# Side-chain substitutions in a minibinder against an Arthrobacter DUF6314 protein

A phenylalanine just past a short loop marks one end of the binding site on the target, a DUF6314 domain-containing protein from Arthrobacter. From there the site runs across several strands to a region bearing arginines and aromatic residues. No binding measurements enter this account, and every structure and outcome is a prediction.

Target sequence: MDETAPGSLGVEDPIAFLTGVWWTERRLLDRASGISGTFSGLTTFTPDSDGLAWVEEGTACWPHFQAPASRTYRVSAVGATMIVRFPDQRVLCRLDLRSGQAQDVHGCPLDTYRVAFHIRAADAIEYSWDVTGPAKDHFLSTRLTRLR

Starting binder, 64 residues: MTLEEYFEIVKEKFKERKIPDDKLWELAEILQEISDLMGGEGIDASEETYEYAVKLATGEIKKV

A model of the two together, with the target as the first chain:
């Protein structure tokens, strides 16, 4: 019996669902120092021949500076599973969106990145990254609110 | 990526600019902090972001 949890929206077609422009709010908590940083701006998922270009553009704010910041990923889909890749084609994560909730783990040489991704509604996504390693202990929380 | 790895990357990238090592360390810290907020496992920064970070590290743009 497959039931979507309360406050979740299952998605069968990640490319169609994600396409558009989303207002973005992110907070990073550095658990070791207790200091927080923020990012706010736009996330755009733009279709191309290979799926979606996932672009974030906005402002990074730490207590001691602000700066423009951007980030690009690639998204493709197999069924309801979105596959997120770095620009160099390495896989970052695979997220099955059928229930509206998905998790994955990405390991790199020193650090472990755990993602939890939650489609709350047609216009609302929340996701988090829990990043741990010898020099990192960060929790990132992101909200996307659809603009178009 | 460690702060030392960021330092080596920016030292090589900006070697012709003759930036003092203490400012290169500041640049590396700024880039690491931006990258951490963007959730990546290293620098994926535009030339605009690099130039803005250089201005912050050298004092051309005032930090908040």
């Amino acid at each position: 019996m497959d039931e979507t949890a309360p406050g979740s929206l299952g998605v069968e077609d990640p490319i169609a669902f994600l396409t558009g422009v989303w207002w973005t709010e992110r907070r990073l908590l550095d658990r070791a120092s207790g200091i927080s940083g923020t990012f706010s701006g736009l996330t755009t998922f733009t279709p191309d021949s290979d799926g979606l270009a996932w672009v974030e553009e906005g402002t990074a704010c730490w207590p001691h500076f602000q700066a423009p910041a951007s980030r690009t990923y690639r998204v493709s889909a197999v069924g309801a599973t979105m596959i997120v890749r770095f620009p160099d084609q390495r896989v970052l994560c695979r997220l099955d969106l059928r229930s509206g909730q998905a998790q994955d783990v990405h390991g790199c040489p020193l650090d472990t990145y755990r993602v939890a991704f939650h489609i709350r509604a047609a216009d609302a996504i929340e996701y988090s990254w829990d990043v741990t390693g010898p020099a990192k202990d960060h929790f990132l929380s992101t909200r996307l609110t659809r603009l178009r | 990526m460690t702060l030392e790895e960021y330092f080596e990357i920016v030292k090589e990238k900006f070697k012709e600019r003759k930036i003092p090592d203490d400012k290169l360390w500041e640049l590396a810290e700024i880039l690491q902090e931006i990258s951490d907020l963007m959730g990546g496992e290293g620098i994926d920064a535009s030339e605009e972001t690099y130039e803005y970070a250089v201005k912050l590290a050298t004092g051309e743009i005032k930090k908040v």

The binder initially met the target through its second helix, the loop after it, its third helix and its tail. Each candidate was made from, and compared with, the best design so far, called the incumbent.

## 1. L to V at position 37

Binder L37, in the second helix, lay against target G37, T38, A60 and W62, and its backbone hydrogen-bonded to target R26. With V in its place, the predicted hold on the target was essentially unchanged. Valine kept R26, T38 and A60 but did not reach G37 or W62, suggesting that leucine's extra length was dispensable. The starting design remained the incumbent.

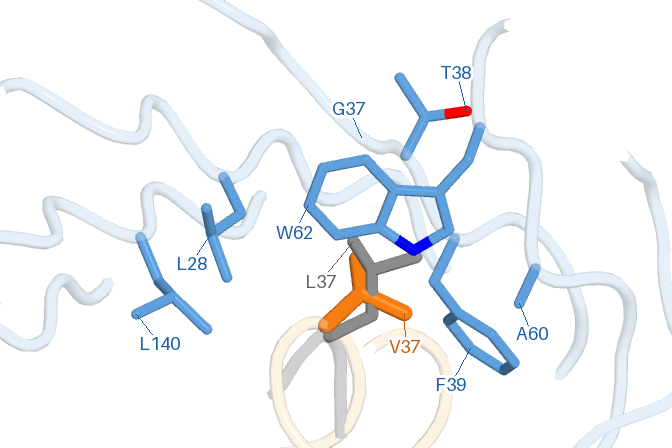
L to V at position 37 near target T38, A60 and W62, with the old side chain gray, the new one orange and target residues blue. Here and below, any dashes link polar atoms that lie close in one sampled model; the description keeps to bonds found in a majority of the models.

## 2. V to N at position 64

Here the binder's last residue, a valine resting on target H64 and F65, was changed to N. Predicted binding was enhanced. Asparagine retained those contacts, hydrogen-bonded to the backbone of target W62 and P63, and paired its own backbone with that of H64. A polar residue may suit this loop edge better than valine, whether or not those particular bonds supplied the gain. The candidate became the incumbent.

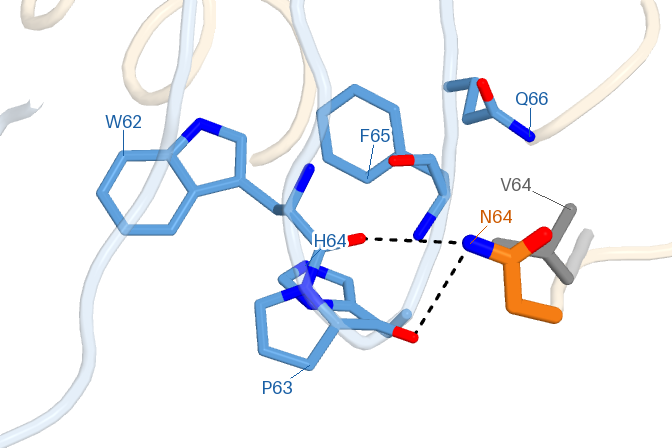
V to N at position 64, with target W62, P63, H64 and F65.

## 3. L to A at position 27, S to E at position 35 and L to V at position 37

All three sites lay in the second helix, where only L37 steadily engaged the target, at R26, L28, G37, T38, A60 and W62. Applied together, the substitutions yielded a binder predicted to be tighter, and all were carried forward.

Binder V37 kept R26, T38 and A60, while A27 and E35 made no lasting contact. Binder G40 switched its backbone hydrogen bond from target Y113 to R71, and binder D36 lost its salt bridge to target K136. Since valine alone had been neutral earlier, the other substitutions may have helped the helix form or settle, but none could be credited individually.

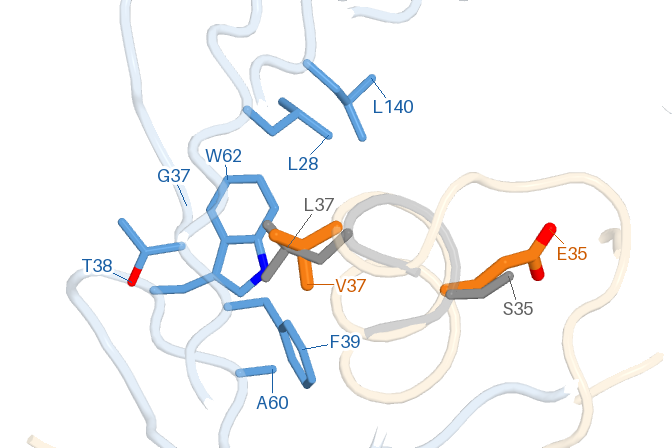
L to V at position 37 and S to E at position 35, with target T38, A60 and W62.

## 4. V to L at position 10

Binder V10, in the first helix, had no persistent contact with the target. When the binder carried L there, its predicted affinity held steady. Leucine also stayed clear of the target, so the extra bulk was apparently just accommodated. The incumbent stood.

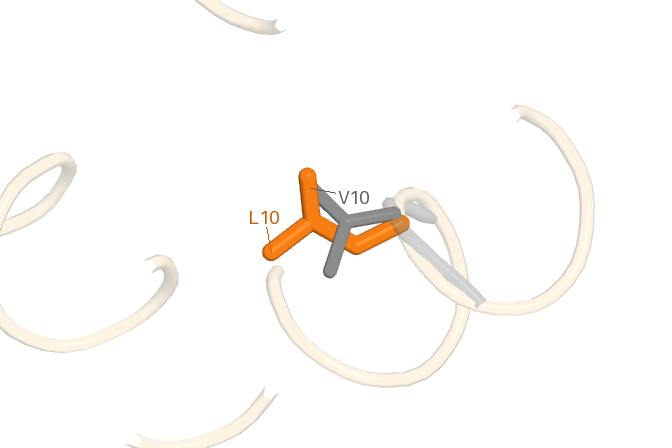
V to L at position 10, with no target residue near enough to be drawn.

## 5. G to L at position 39

Binder G39, in the loop after the second helix, only grazed target R71, Y113 and L140. With leucine there, the modelled hold was about the same. The new side chain reached target L92, Y113 and W129, but binder E41 no longer lay against target H106, and binder N64 lost its bond to target P63. The added hydrophobic contact may have been offset by these losses, and glycine was retained.

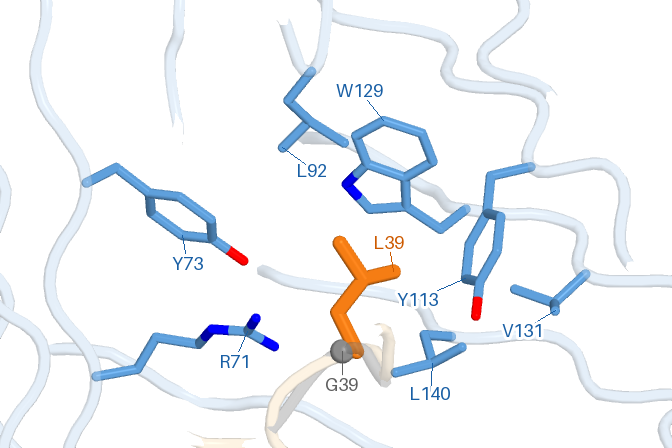
G to L at position 39, with target L92, Y113 and W129.

## 6. E to D at position 41, L to Y at position 56 and K to I at position 63

Binder E41, in the same loop, formed a salt bridge with target R90, hydrogen-bonded to H106 and lay against F86 and C108. Binder L56, in the third helix, touched target F65, and K63, in the tail, brushed target H64. Predicted binding was greatly diminished by the three substitutions, which were discarded.

The shorter D41 kept the salt bridge but lost H106 and C108. Binder Y56 and I63 gained contacts around target F65 and Q66, while binder N64 lost its hydrogen bonds. Either the reduced reach at position 41 or the disturbed tail could have been responsible.

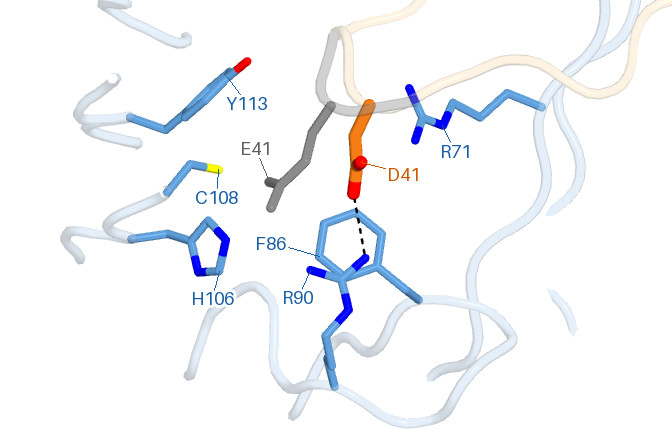
E to D at position 41, with target F86, R90, H106 and C108.

## 7. I to M at position 34, Y to F at position 52 and K to L at position 63

Binder I34, in the second helix, rested on target A60, F65 and A67. Binder Y52, in the third, covered target A67 and P68, and K63 skimmed target H64. This set yielded a far looser binder in the prediction and was rejected. The candidate could not be placed reliably, so no contacts explained the loss.

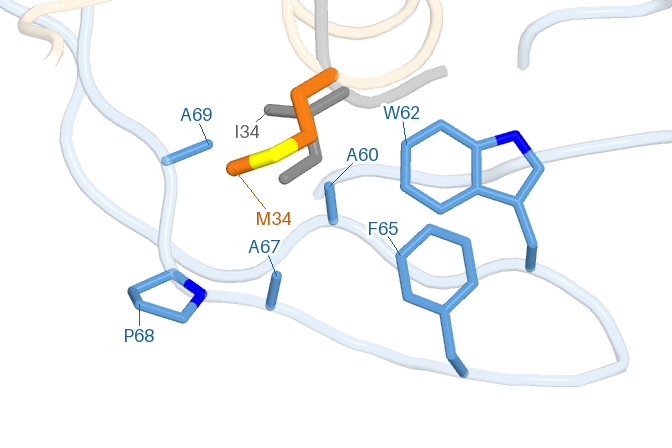
I to M at position 34, with target A60, F65 and A67.

## 8. E to M at position 41

Binder E41, with its bonds to target R90 and H106, was replaced alone by M. Predicted affinity fell steeply. Methionine turned up beside target L28, T38 and F39, in a different pose. It can neither form a salt bridge nor match a carboxylate's hydrogen bonding, so the loop had probably lost an anchor. Glutamate stayed.

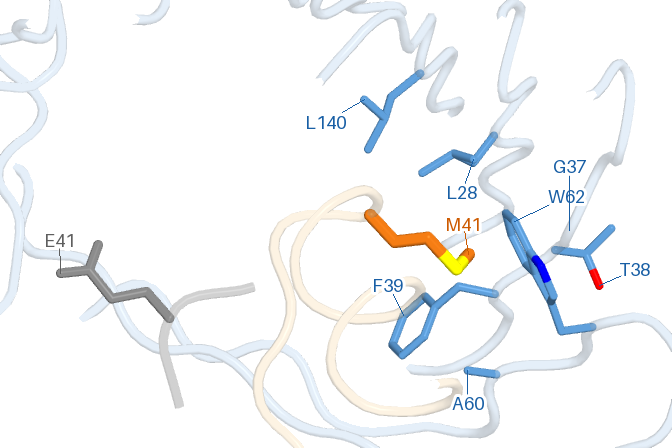
E to M at position 41, with the old binder laid onto the new pose near target L28, T38 and F39.

## 9. A to L at position 27, I to A at position 43 and A to P at position 45

Of these binder residues, only I43, in the loop after the second helix, steadily touched the target, at R71. With all three substitutions, the predicted hold loosened, and the incumbent was kept. Binder A43 still met R71, and L27 and P45 remained off the interface. The contacts changed too little to explain the result, although restored bulk in the helix or a proline-stiffened loop might have mattered.

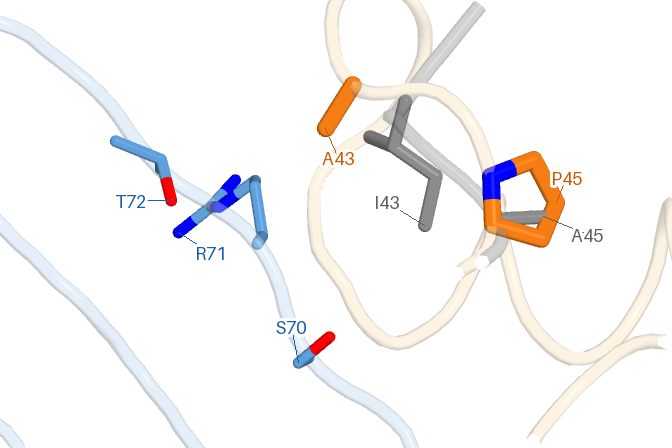
I to A at position 43 and A to P at position 45, with target S70, R71 and T72.

## 10. M to I at position 38, L to A at position 56 and K to H at position 63

Binder M38, in the second helix, spanned target F39, A69, S70 and R71, with a backbone hydrogen bond to R71. Binder L56 leaned on target F65, and K63 lightly touched target H64. Computed binding was severely diminished, and the set was dropped. No dependable pose emerged. Shorter side chains at positions 38 and 56 might have left hydrophobic gaps, but their effects were not separated.

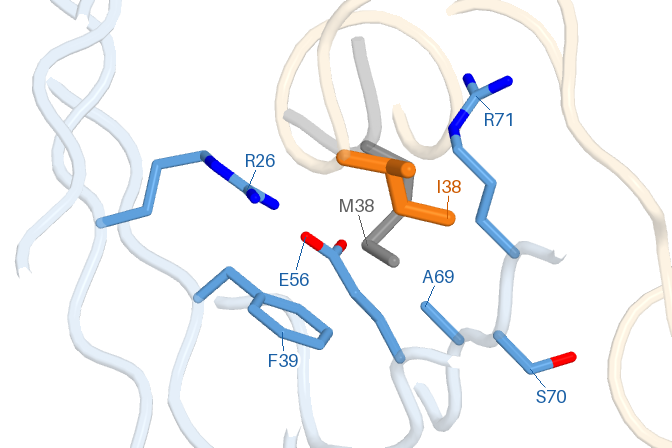
M to I at position 38, with target F39, A69, S70 and R71.

## 11. I to N at position 30, D to N at position 36 and N to P at position 64

In the second helix, binder I30 contacted target F65 and D36 contacted target H138, while binder N64 hydrogen-bonded to target residues 62 to 64. The substitutions yielded a much looser modelled binder and were not kept. Binder N36 still met H138, but N30 only glanced off F65, and P64, which has no backbone NH to donate, disengaged. Weakening the grip around F65 from two sides was a plausible cause.

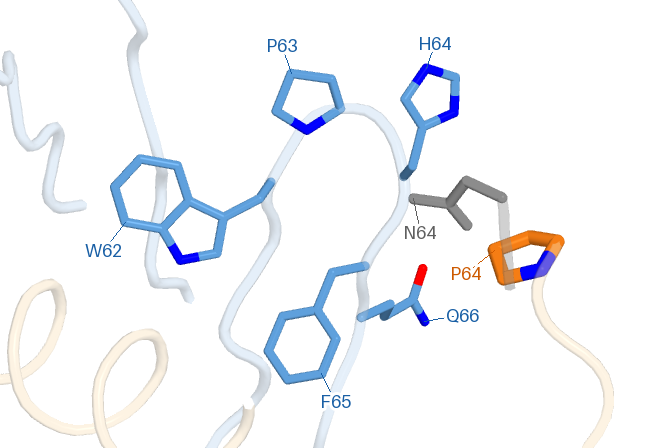
N to P at position 64, with target W62, P63, H64 and F65.

## 12. V to I at position 37

Binder V37 touched target T38 and A60, with its backbone bonded to R26. When the binder carried I instead, its expected affinity held steady. Isoleucine kept that bond and lay against R26, L28 and T38, and binder D36 regained its salt bridge with target K136. This patch appeared to accept leucine, valine and isoleucine about equally. Valine remained.

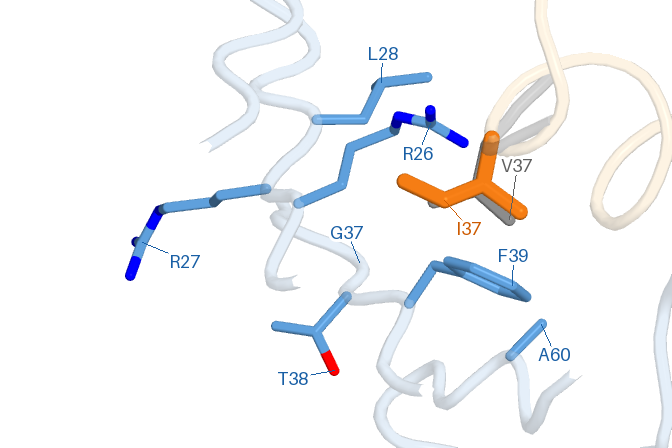
V to I at position 37, with target R26, L28 and T38.

## 13. I to K at position 43

Binder I43 sat against target R71. With K there, the predicted hold was effectively unchanged. Lysine left R71 and came near the like charge of target R90, and binder G40 lost its bond to R71. New contacts, including binder D36 with target K136 and binder D44 with target P87, may have compensated. The incumbent stood.

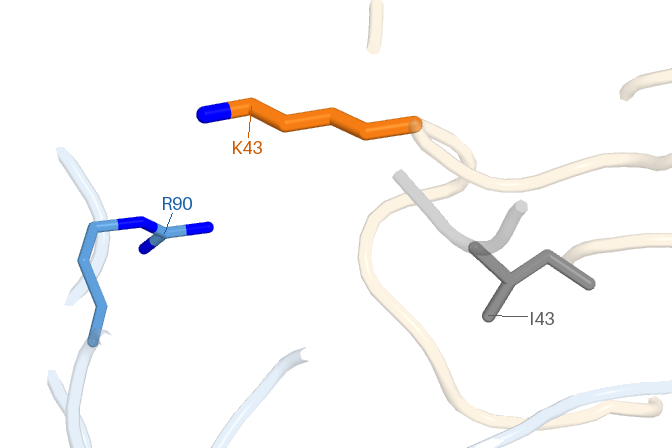
I to K at position 43, with the old binder laid onto the new pose near target R90.

## 14. E to L at position 41

Here L was examined in place of binder E41, the partner of target R90 and H106. Predicted binding was sharply diminished, and the substitution was rejected. No trustworthy pose was obtained, but the result agreed with that for methionine in suggesting that hydrophobic bulk could not replace the carboxylate.

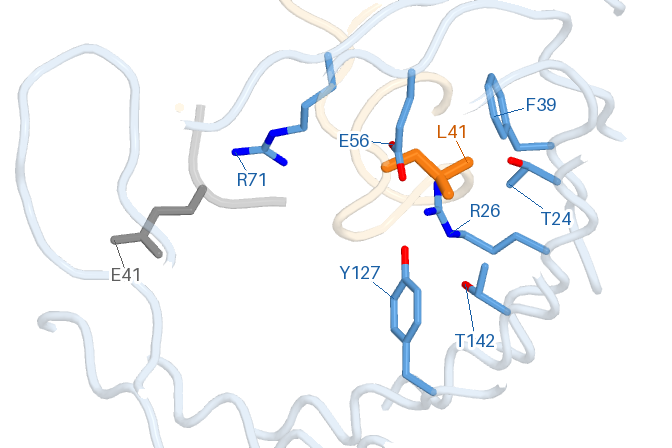
E to L at position 41, with the variant laid onto the earlier pose near target R26, F39, E56 and R71.

## 15. I to A at position 43

Binder I43, still in contact with target R71, was this time changed to A alone. The substitution yielded a tighter predicted binder, which became the incumbent.

Alanine kept the contact with R71. In the new incumbent, the backbones of binder E41 and G42 hydrogen-bonded to that arginine, so a small side chain may have let the loop settle closer. The loss in candidate 9 therefore probably arose from its other substitutions or from the combination.

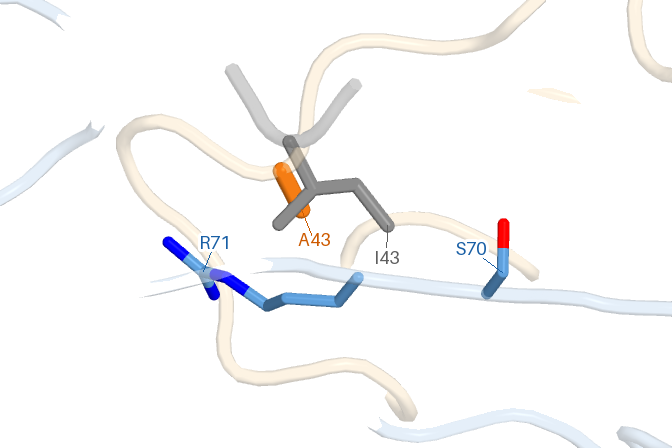
I to A at position 43, with target S70 and R71.

## 16. I to H at position 34, G to D at position 40 and A to P at position 43

Binder I34 lay on target F65 and A67, G40 passed lightly over target R71 and Y113, and A43 met R71. When the binder carried all three substitutions, predicted affinity fell heavily, and none was retained. The pose was too uncertain to interpret. A polar ring on a hydrophobic patch and a less flexible loop were both possible causes.

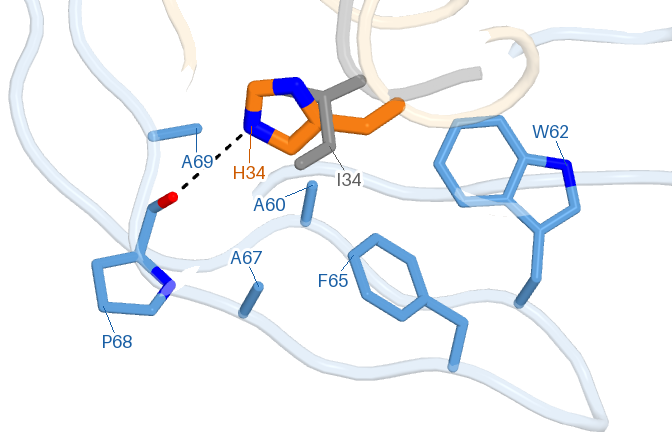
I to H at position 34, with target F65, A67 and A69.

## 17. I to Y at position 30, A to L at position 43 and K to L at position 63

Binder I30 touched target F65, A43 touched target R71, and K63 had only a glancing contact with target H64. With these substitutions, the computed hold loosened, so the incumbent stayed. Binder Y30 still met F65, whereas L43 merely brushed target S70 and R71, and L63 only grazed H64 and F65. Renewed bulk at position 43 may have contributed, though it was not isolated.

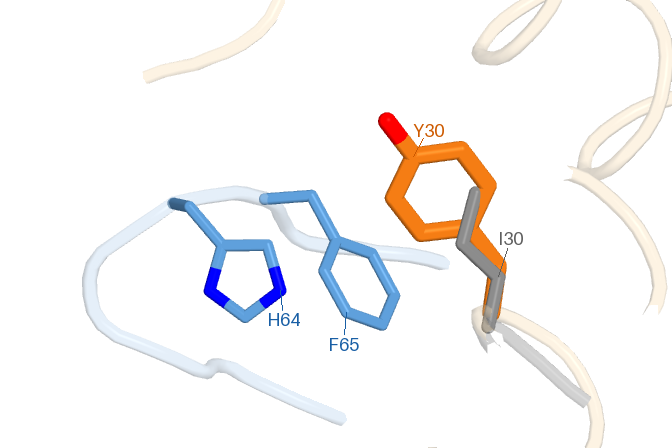
I to Y at position 30, with target H64 and F65.

## 18. E to I at position 41

Besides engaging target R90, H106, F86 and C108, binder E41 now bonded through its backbone to target R71 and Y113. Predicted binding was diminished by I at this position, though less severely than by M or L in the previous incumbent. Isoleucine lay against target F86, L92 and Y113 but made none of glutamate's polar bonds. A new salt bridge from binder E35 to target R71 may have softened the loss. Glutamate was kept.

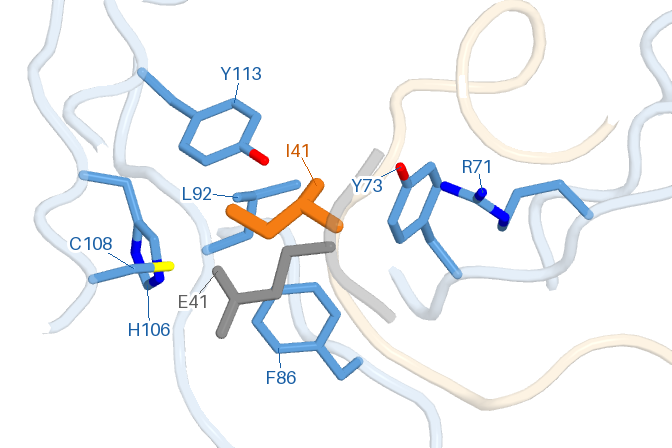
E to I at position 41, with target F86, L92, H106 and Y113.

## 19. N to R at position 64

Binder N64 rested on target H64 and F65 and hydrogen-bonded along the backbone of target residues 62 to 65. Arginine yielded a binder predicted to be equivalent to the incumbent, which was retained. It preserved the contacts with H64 and F65 without the hydrogen bonds, suggesting that polarity and those contacts mattered more than asparagine's exact bonding.

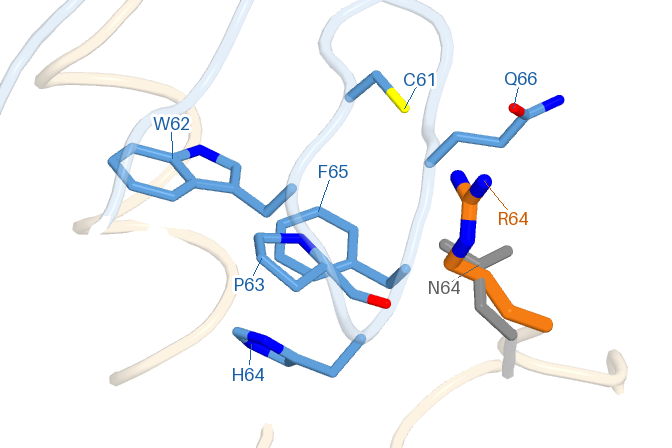
N to R at position 64, with target W62, H64 and F65.

## The resulting design and what the target favors

Candidate 15 was the best overall. It carried L to A at position 27, S to E at position 35, L to V at position 37, I to A at position 43 and V to N at position 64. Its interface was modelled with confidence, and it was predicted to bind far better than the starting design.

Final binder: MTLEEYFEIVKEKFKERKIPDDKLWEAAEILQEIEDVMGGEGADASEETYEYAVKLATGEIKKN

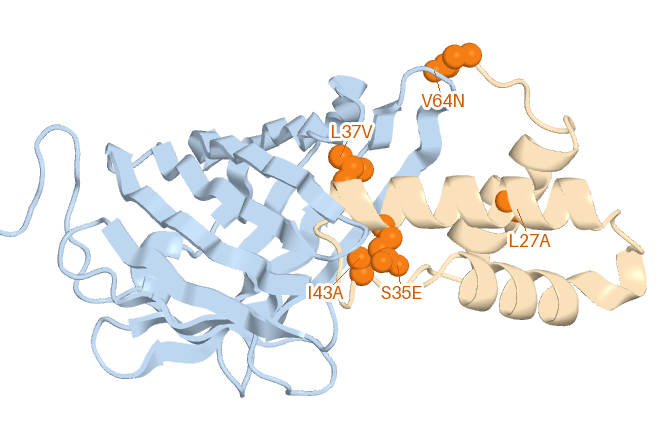
The final complex, with the target pale blue, the binder pale orange and side chains that differ from the start as orange spheres.

The predictions most clearly favored glutamate at binder position 41, able to reach both target R90 and H106. Every hydrophobic replacement fared worse. They also favored alanine at position 43, beside the stretch of backbone that bonded to target R71, and a polar residue, N or R, at position 64 against target H64 and F65. Position 37 accepted L, V or I.

The modelled interface further rested on binder I30, I34, Y52 and L56 covering target F65, A67 and P68, on M38 across target F39 and A69 to R71, and on E33 at target W62 and H64. The hydrophobic residues among these were changed only in combinations, always unfavorably, so the predictions supported keeping them without establishing each one's share. Proline in the loop or tail, and replacement of binder K63, likewise appeared only in unfavorable combinations and warrant caution. Extra hydrophobic contact alone, as at position 39, brought no predicted gain.